# A nanobody against a Dysgonomonas DUF4286 protein

The nanobody covers a mostly helical patch on its target, a DUF4286 family protein from an unclassified Dysgonomonas. The surface mixes hydrophobic side chains with acidic and basic ones.

Target sequence: MFIYNTTFHIDDDILDDGLVFLKKVYIPQALVSGELYEARLSFIHHQHEESGSSFSLQFRTQSVEDLNNWAQTDGFILQQKMVELFGNKMTGFNTLLEEIDFYK

Starting nanobody: QVQLVESGGGLVQAGGSLRLSCAASGFTVNDHFMYWYRQAPGKEREWVAAITRYDGSTEYADSVKGRFTISRDNAKNTVYLQMNSLKPEDTAVYYCYVYVDDDYWGQGTQVTVSA

Folding the sequences together gives this model.
């Protein structure tokens, strides 16, 4: 089981717009192909004052092949839309996680 | 009070055109991102187009890119969706949406595209 995580940083002056984009455009479109599923959006708390806000968006995916297909299609398109709307005021850093074990 | 009122929907044959309007009150459209969404029967509401505040950059869902154009008229405080080369798949209720201090949706306007 893989988790595709993107850490988004959103500048203060477009914070609401960036969140609306994630919730209303990015996530719905990312789920369309079924290659990514079970979206989780989380606010990232920090211990010191910083400008802007950070969020973790995680999707599950069954394989690296599914993720690569998504990244070359929907993922590429969504990245282009984000750059056109927000420029450098909203940026993302991607991390691929593989779940080793789950404990309750 | 924030209000959005859509108009301009109707019945049109495939290949035809319609222009939707979203008259806004209670806020200035130029100060906010403005969005069009649509919802076909039995489907979830889907994003169609967006226009950014101030500089007016635009983006579209891939299914409508090249056929639909979002624009605004700041003097009339109104946002438009020009829909060209309409297809039966474009049949839906179209909604204007804005976030100001909360989510605001218009009542929607029906667009029906016949084969």
């Amino acid at each position: 089981m893989f988790i595709y995580n993107t850490t988004f940083h959103i500048d203060d002056d477009i914070l609401d717009d960036g969140l609306v984009f994630l919730k209303k455009v990015y996530i719905p479109q990312a789920l369309v192909s079924g290659e990514l599923y079970e979206a989780r959006l989380s606010f990232i708390h920090h211990q010191h004052e910083e400008s802007g806000s950070s969020f973790s968006l995680q999707f599950r995916t069954q394989s690296v092949e599914d993720l690569n297909n998504w990244a070359q299609t929907d993922g590429f398109i969504l990245q282009q839309k984000m750059v056109e709307l927000f420029g450098n005021k909203m940026t993302g850093f991607n991390t691929l996680l593989e779940e080793i074990d789950f404990y309750k | 009070q924030v209000q959005l009122v859509e108009s301009g929907g109707g019945l049109v044959q495939a290949g035809g055109s319609l222009r939707l309007s979203c008259a806004a009150s209670g806020f200035t459209v130029n100060d906010h991102f403005m969005y069009w969404y649509r919802q076909a029967p039995g489907k979830e509401r889907e994003w169609v187009a967006a226009i950014t505040r101030y500089d007016g950059s635009t983006e579209y869902a891939d299914s409508v890119k090249g056929r639909f154009t979002i624009s605004r008229d700041n003097a009339k405080n109104t946002v438009y969706l020009q829909m060209n080369s309409l297809k039966p798949e474009d049949t839906a209720v179209y909604y204007c949406y804005v976030y100001v201090d909360d989510d605001y949706w218009g009542q929607g306007t029906q667009v029906t595209v016949s084969a």

Numbering runs sequentially along each chain and follows no antibody scheme. Each round mutates the parent, the best design so far, and is compared with it. Every gain, loss or lack of change described here is a computational estimate, as is every structure, and none has been measured.

## Round 1: F33Q

F33Q, in CDR1, is disfavored by the calculation. The parent's Phe33 packs against target Asp17, Leu85 and Phe86, whereas the glutamine variant cannot be placed reliably. A polar amide is probably a poor partner for the leucine and phenylalanine there. Phe33 stays.

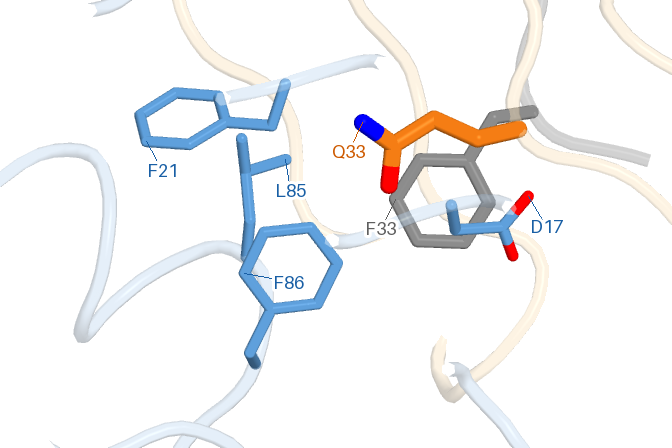
F33Q with target Asp17, Phe21, Leu85 and Phe86, showing the old side chain in gray, the new one in orange and target residues in blue. These views use one predicted model apiece and draw its polar contacts as dashes; the discussion ignores those that don't recur across predictions.

## Round 2: R53Y

The CDR2 mutation R53Y is predicted to be deleterious. Arg53 forms a salt bridge with target Asp17 and a hydrogen bond to the backbone of target Asp13. With tyrosine, the binding mode becomes uncertain. A rigid aromatic ring may suit this acidic edge less well than a flexible polar chain, and the parent is retained.

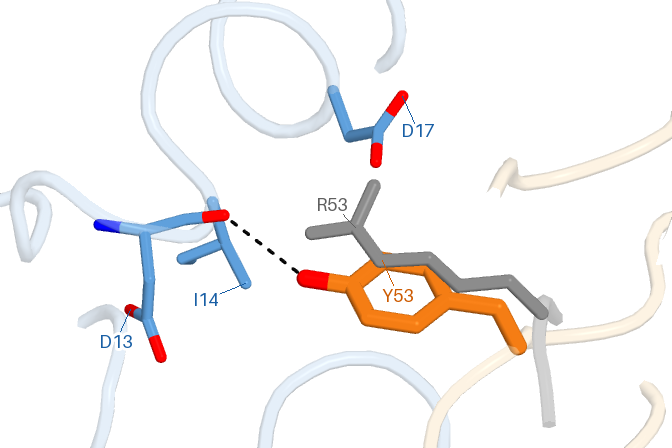
R53Y beside target Asp13, Ile14 and Asp17.

## Round 3: F33M

F33M comes out ahead in the prediction. Methionine keeps the ring's packing against target Asp17, Leu85 and Phe86, and the binder's Tyr35 now also reaches target Val25. Given the glutamine result, the site seems to prefer a nonpolar side chain, and a flexible one may settle in more easily. Met33 is carried forward.

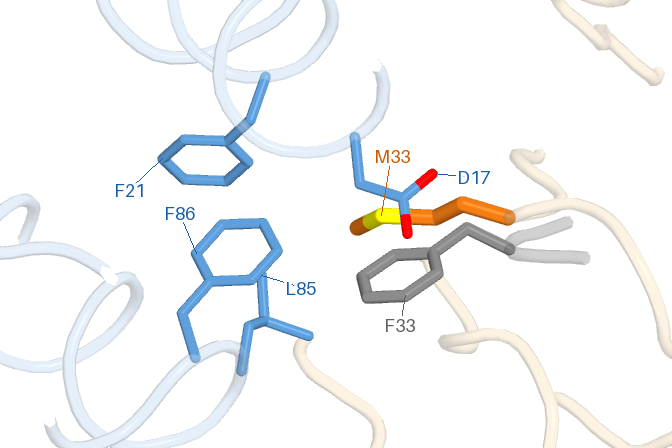
F33M among target Asp17, Phe21, Leu85 and Phe86.

## Round 4: S57D and Y99D

Together, S57D in CDR2 and Y99D in CDR3 are superior by the score. Position 57 only grazes target Glu84 and Leu85 with either side chain, and Asp99 lies against target Val20 as the tyrosine does. These contacts do not explain the gain, and neither mutation can be credited alone. Both enter the parent.

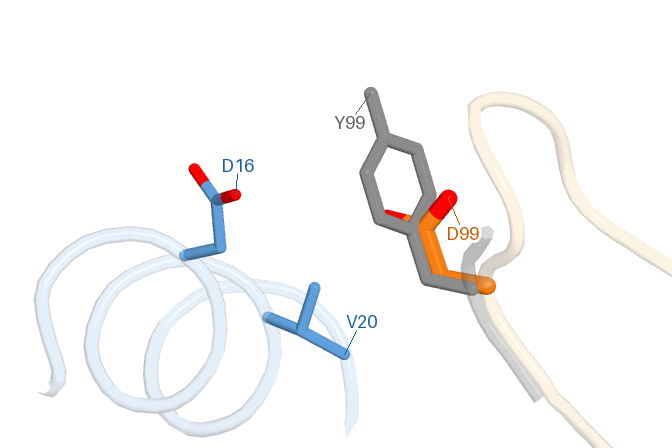
Y99D near target Asp16 and Val20.

## Round 5: Y35L

The calculation favors Y35L, in CDR1. Tyr35 packs on target Val20 and Val25, while the smaller leucine merely brushes these and Lys24.

The binder's Met33 trades target Leu85 for Val20 and gains a backbone hydrogen bond to target Asp17. Its Arg53 gains a salt bridge to target Asp16, although its Glu59 loses one to target Lys81. Removing the ring plausibly lets the binder sit closer to the acidic edge. Leu35 is kept.

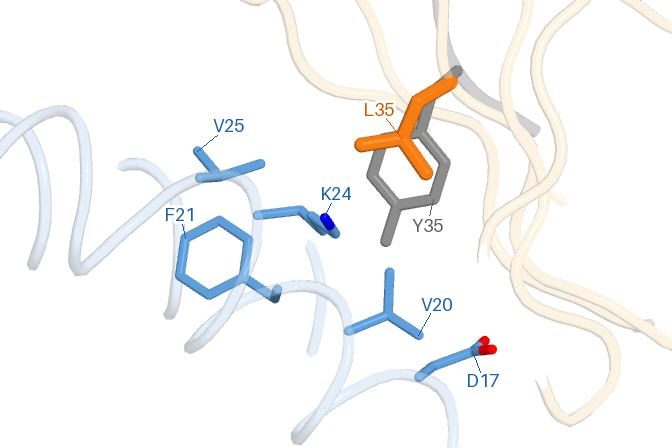
Y35L facing target Asp17, Val20, Phe21, Lys24 and Val25.

## Round 6: E59W

E59W, in CDR2, comes out far behind in the prediction. Glu59 lies against target Lys81, Glu84 and Leu85, despite sharing a charge with Glu84. The tryptophan variant has no dependable docked position. The indole may be too bulky, and it removes an acid from beside the target lysine. Glu59 remains.

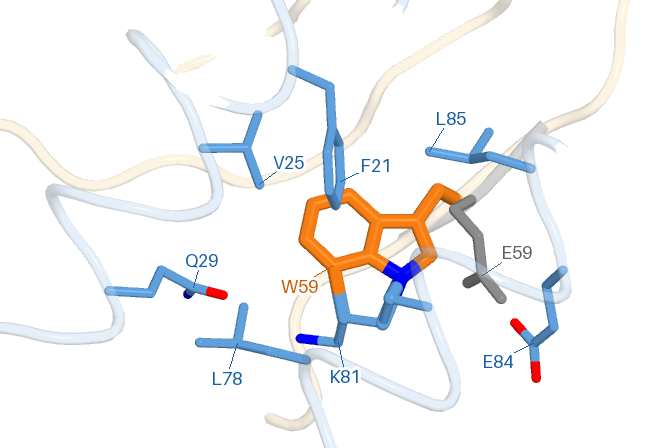
E59W with target Phe21, Val25, Gln29, Leu78, Lys81, Glu84 and Leu85.

## Round 7: L35Y and D57G

The combination of L35Y and D57G is inferior by the score. Tyr35 again packs on target Val20 and Val25, and Gly57 barely reaches target Leu85. The contacts of the binder's Met33, Arg53 and Glu59 revert to their pattern before round 5. That points to the tyrosine, though glycine may contribute. Neither is adopted.

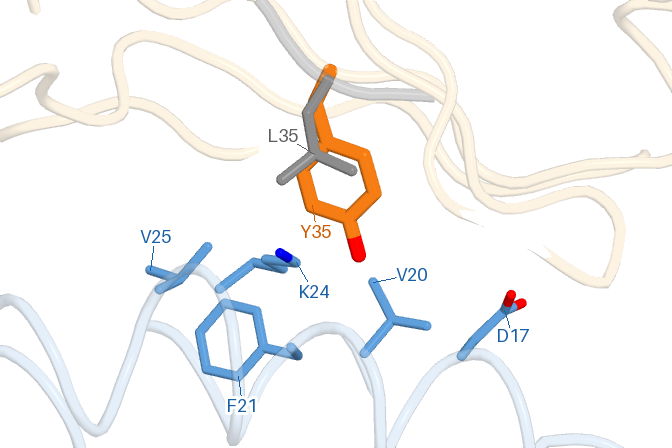
L35Y facing target Asp17, Val20, Phe21, Lys24 and Val25.

## Round 8: D99V and D103Y

D99V with D103Y, both in CDR3, is strongly disfavored by the calculation. In the parent, Asp99 rests on target Val20 and Asp103 forms a salt bridge with target Lys24. The variant yields no trustworthy complex. Stripping negative charge from beside a lysine is a plausible cause, but the two effects cannot be separated. Both aspartates stay.

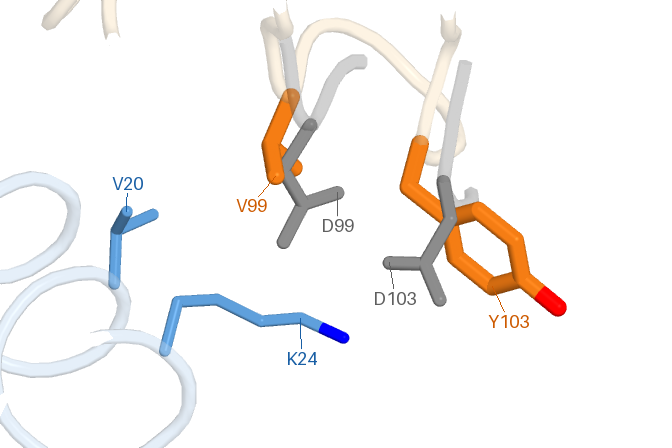
D99V and D103Y near target Val20 and Lys24.

## Round 9: D57R

D57R is predicted to be beneficial. Where aspartate only skims target Glu84 and Leu85, arginine packs on Leu85, and the binder's Glu59 regains its salt bridge with target Lys81. The long aliphatic stem can cover a leucine, and a positive charge should be comfortable near the target glutamate. Arg57 joins the parent.

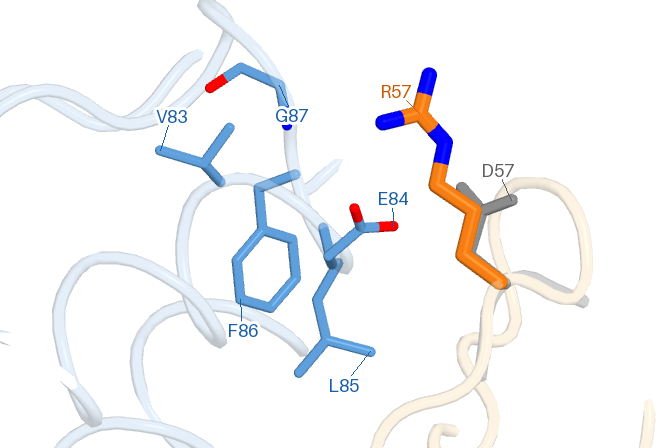
D57R alongside target Val83, Glu84, Leu85, Phe86 and Gly87.

## Round 10: D103E

D103E is predicted to be neutral. Either acid forms the salt bridge with target Lys24, so the extra methylene appears to matter little, perhaps because the lysine is flexible. The parent keeps Asp103.

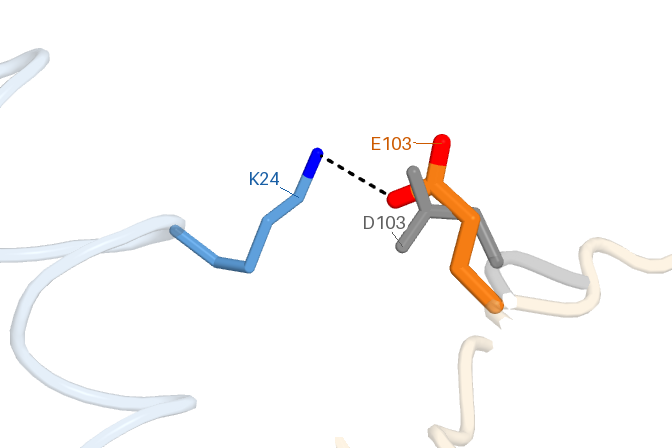
D103E beside target Lys24.

## Round 11: E59R

By the score, E59R is far inferior. Glu59 pairs with target Lys81 and packs on target Glu84 and Leu85, while the arginine variant gives no convincing binding mode. Arginine might seem a match for Glu84, but it would also bring positive charge to Lys81. Together with round 6, this suggests that the site prefers a modestly sized acid. Glu59 is retained.

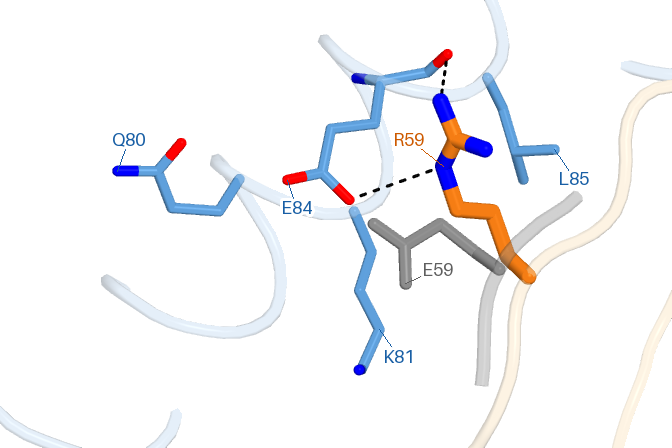
E59R with target Gln80, Lys81, Glu84 and Leu85.

## Round 12: L35T and Y54Q

Pairing L35T with the CDR2 mutation Y54Q is predicted to be strongly deleterious. Leu35 lightly touches target Val20, Lys24 and Val25, and Tyr54 packs on target Ile14. Neither replacement holds a steady contact, although the binder's Met33 picks up target Phe21. Lost hydrophobic cover at either position could be responsible, and the pair is dropped.

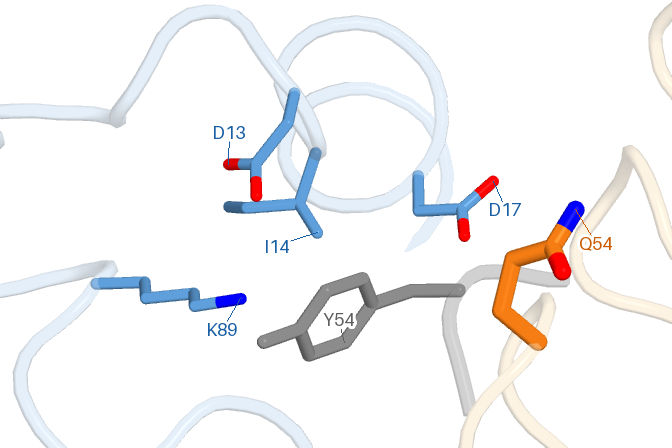
Y54Q near target Asp13, Ile14, Asp17 and Lys89.

## Round 13: A50L and R53Q

A50L and R53Q, both in CDR2, together come out ahead in the prediction. Ala50 hardly reaches target Leu85, whereas leucine packs on both Leu85 and Phe21 of the target, and the binder's Thr52 loses its Leu85 contact. Gln53 gives up the arginine's salt bridges to target Asp16 and Asp17 but keeps its backbone hydrogen bond to Asp17.

The binder's Tyr54 also gains a backbone hydrogen bond to target Asp17, and its Asp99 a salt bridge with target Lys23. Better hydrophobic filling may outweigh the lost charge pairs, but neither mutation is tested alone. Both are carried forward.

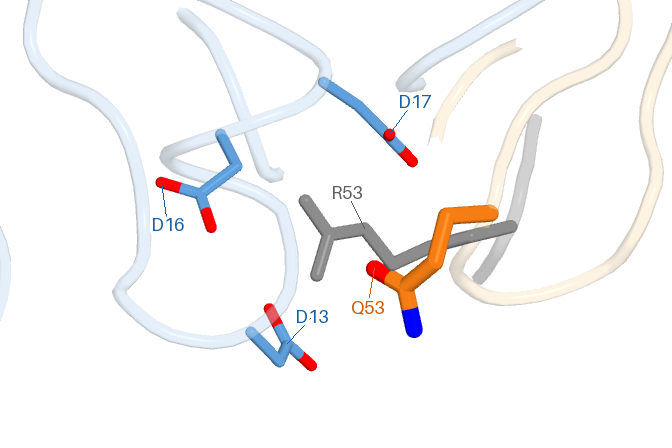
R53Q beside target Asp13, Asp16 and Asp17.

## Round 14: L35T

On its own, L35T comes out behind in the prediction. Threonine loses the leucine's light contact with target Val20, Lys24 and Val25, though the binder's Tyr37 gains packing on that lysine. Since tyrosine also trails leucine, a medium-sized nonpolar side chain seems to fit best. Leu35 stays.

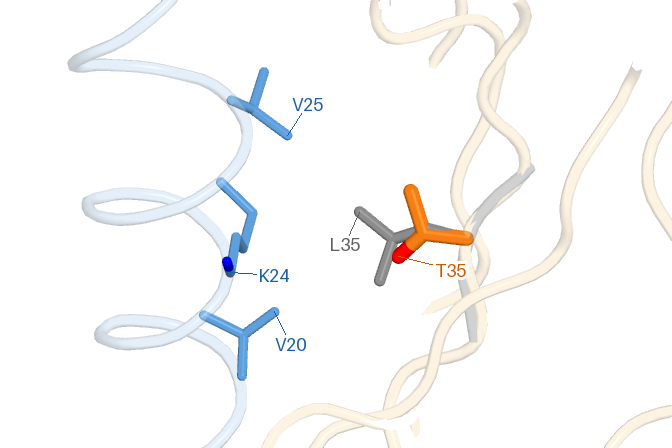
L35T facing target Val20, Lys24 and Val25.

## Round 15: Y97L

The calculation is essentially indifferent to Y97L, in CDR3. Both side chains pack on target Lys24, and the binder's Thr52 adds a contact with target Asp17. An aliphatic surface apparently serves as well as a ring against the lysine. Tyr97 remains in the parent.

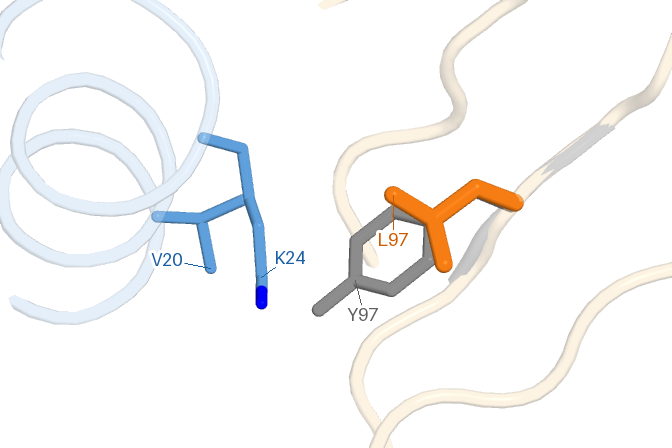
Y97L near target Val20 and Lys24.

## Round 16: Y54R

Y54R is about level with the parent by the score. Tyr54 packs on target Ile14 and makes a backbone hydrogen bond to target Asp17, while arginine only grazes target Asp13. The binder's Asp99 also loses its salt bridge to target Lys23. In exchange, its Met33 and Gln53 gain hydrogen bonds to target Asp17, and Met33 packs on target Phe86. These shifts may cancel, and Tyr54 is kept.

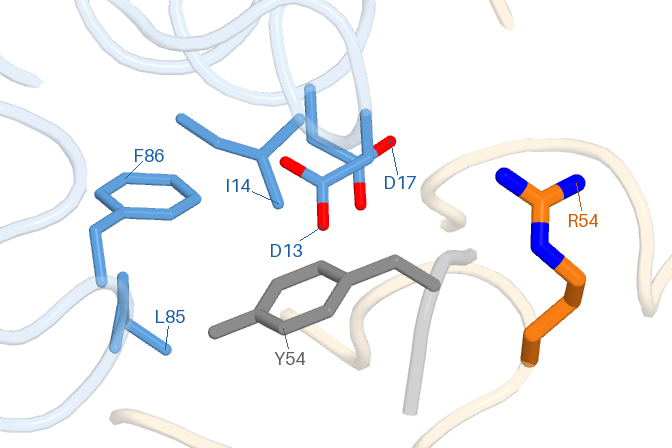
Y54R with target Asp13, Ile14, Asp17, Leu85 and Phe86.

## Round 17: L35A and D103Y

The calculation heavily disfavors L35A combined with D103Y. In the parent, Leu35 brushes target Val20, Lys24 and Val25, and Asp103 only just reaches that lysine. No reliable complex emerges for the variant. Alanine may leave a gap, and tyrosine removes a charge complementary to the lysine, but neither effect is isolated. The parent stands.

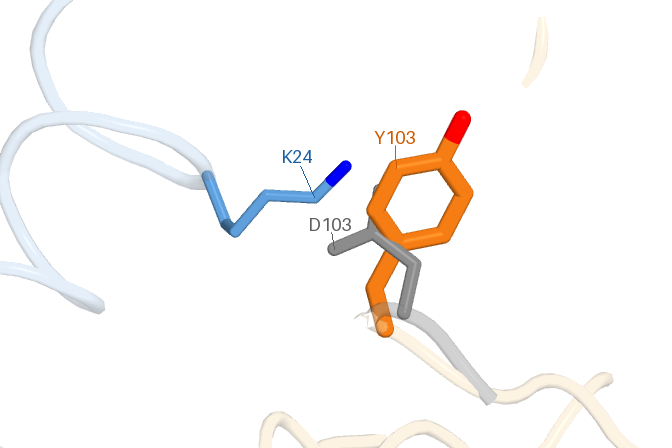
D103Y beside target Lys24, with the variant laid onto the parent's pose.

## The resulting design

The best design is the one from round 13, carrying F33M, Y35L, A50L, R53Q, S57R and Y99D relative to the start. It is predicted to be far superior to the starting nanobody, and its interface is modelled with confidence.

Final nanobody: QVQLVESGGGLVQAGGSLRLSCAASGFTVNDHMMLWYRQAPGKEREWVALITQYDGRTEYADSVKGRFTISRDNAKNTVYLQMNSLKPEDTAVYYCYVDVDDDYWGQGTQVTVSA

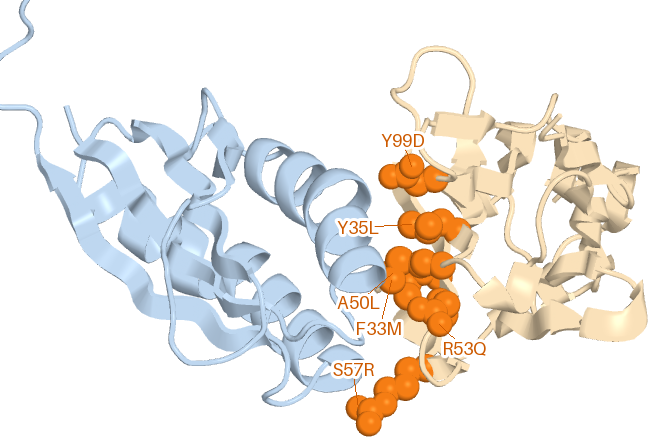
The whole final complex, with the target in pale blue, the binder in pale orange and side chains that differ from the start as orange spheres.

## What this target wants from a binder

The predictions favor nonpolar side chains over target Val20, Phe21, Val25 and Leu85. Methionine suits binder position 33 and leucine suits 35, while framework Trp47 covers target Val25 and Lys81. Leu50 fills in against target Phe21 and Leu85, though its support comes from a paired mutation.

Around this core, the predictions favor glutamate at binder position 59, which joins framework Asp62 in pairing with target Lys81, and arginine at 57, which covers target Leu85 and hydrogen-bonds to the backbone of Glu84. The binder's Asp99 meets target Lys23, and either acid serves at 103 near target Lys24. Target Asp17 is held through the binder's backbone at 53 and 54, apparently without needing a salt bridge. There is latitude for leucine at 97 and arginine at 54.

The predictions argue against glutamine at binder position 33, tyrosine or threonine at 35, tyrosine at 53 and, most strongly, tryptophan or arginine at 59. Tyrosine at 103 is also suspect, although it is only tested alongside other mutations.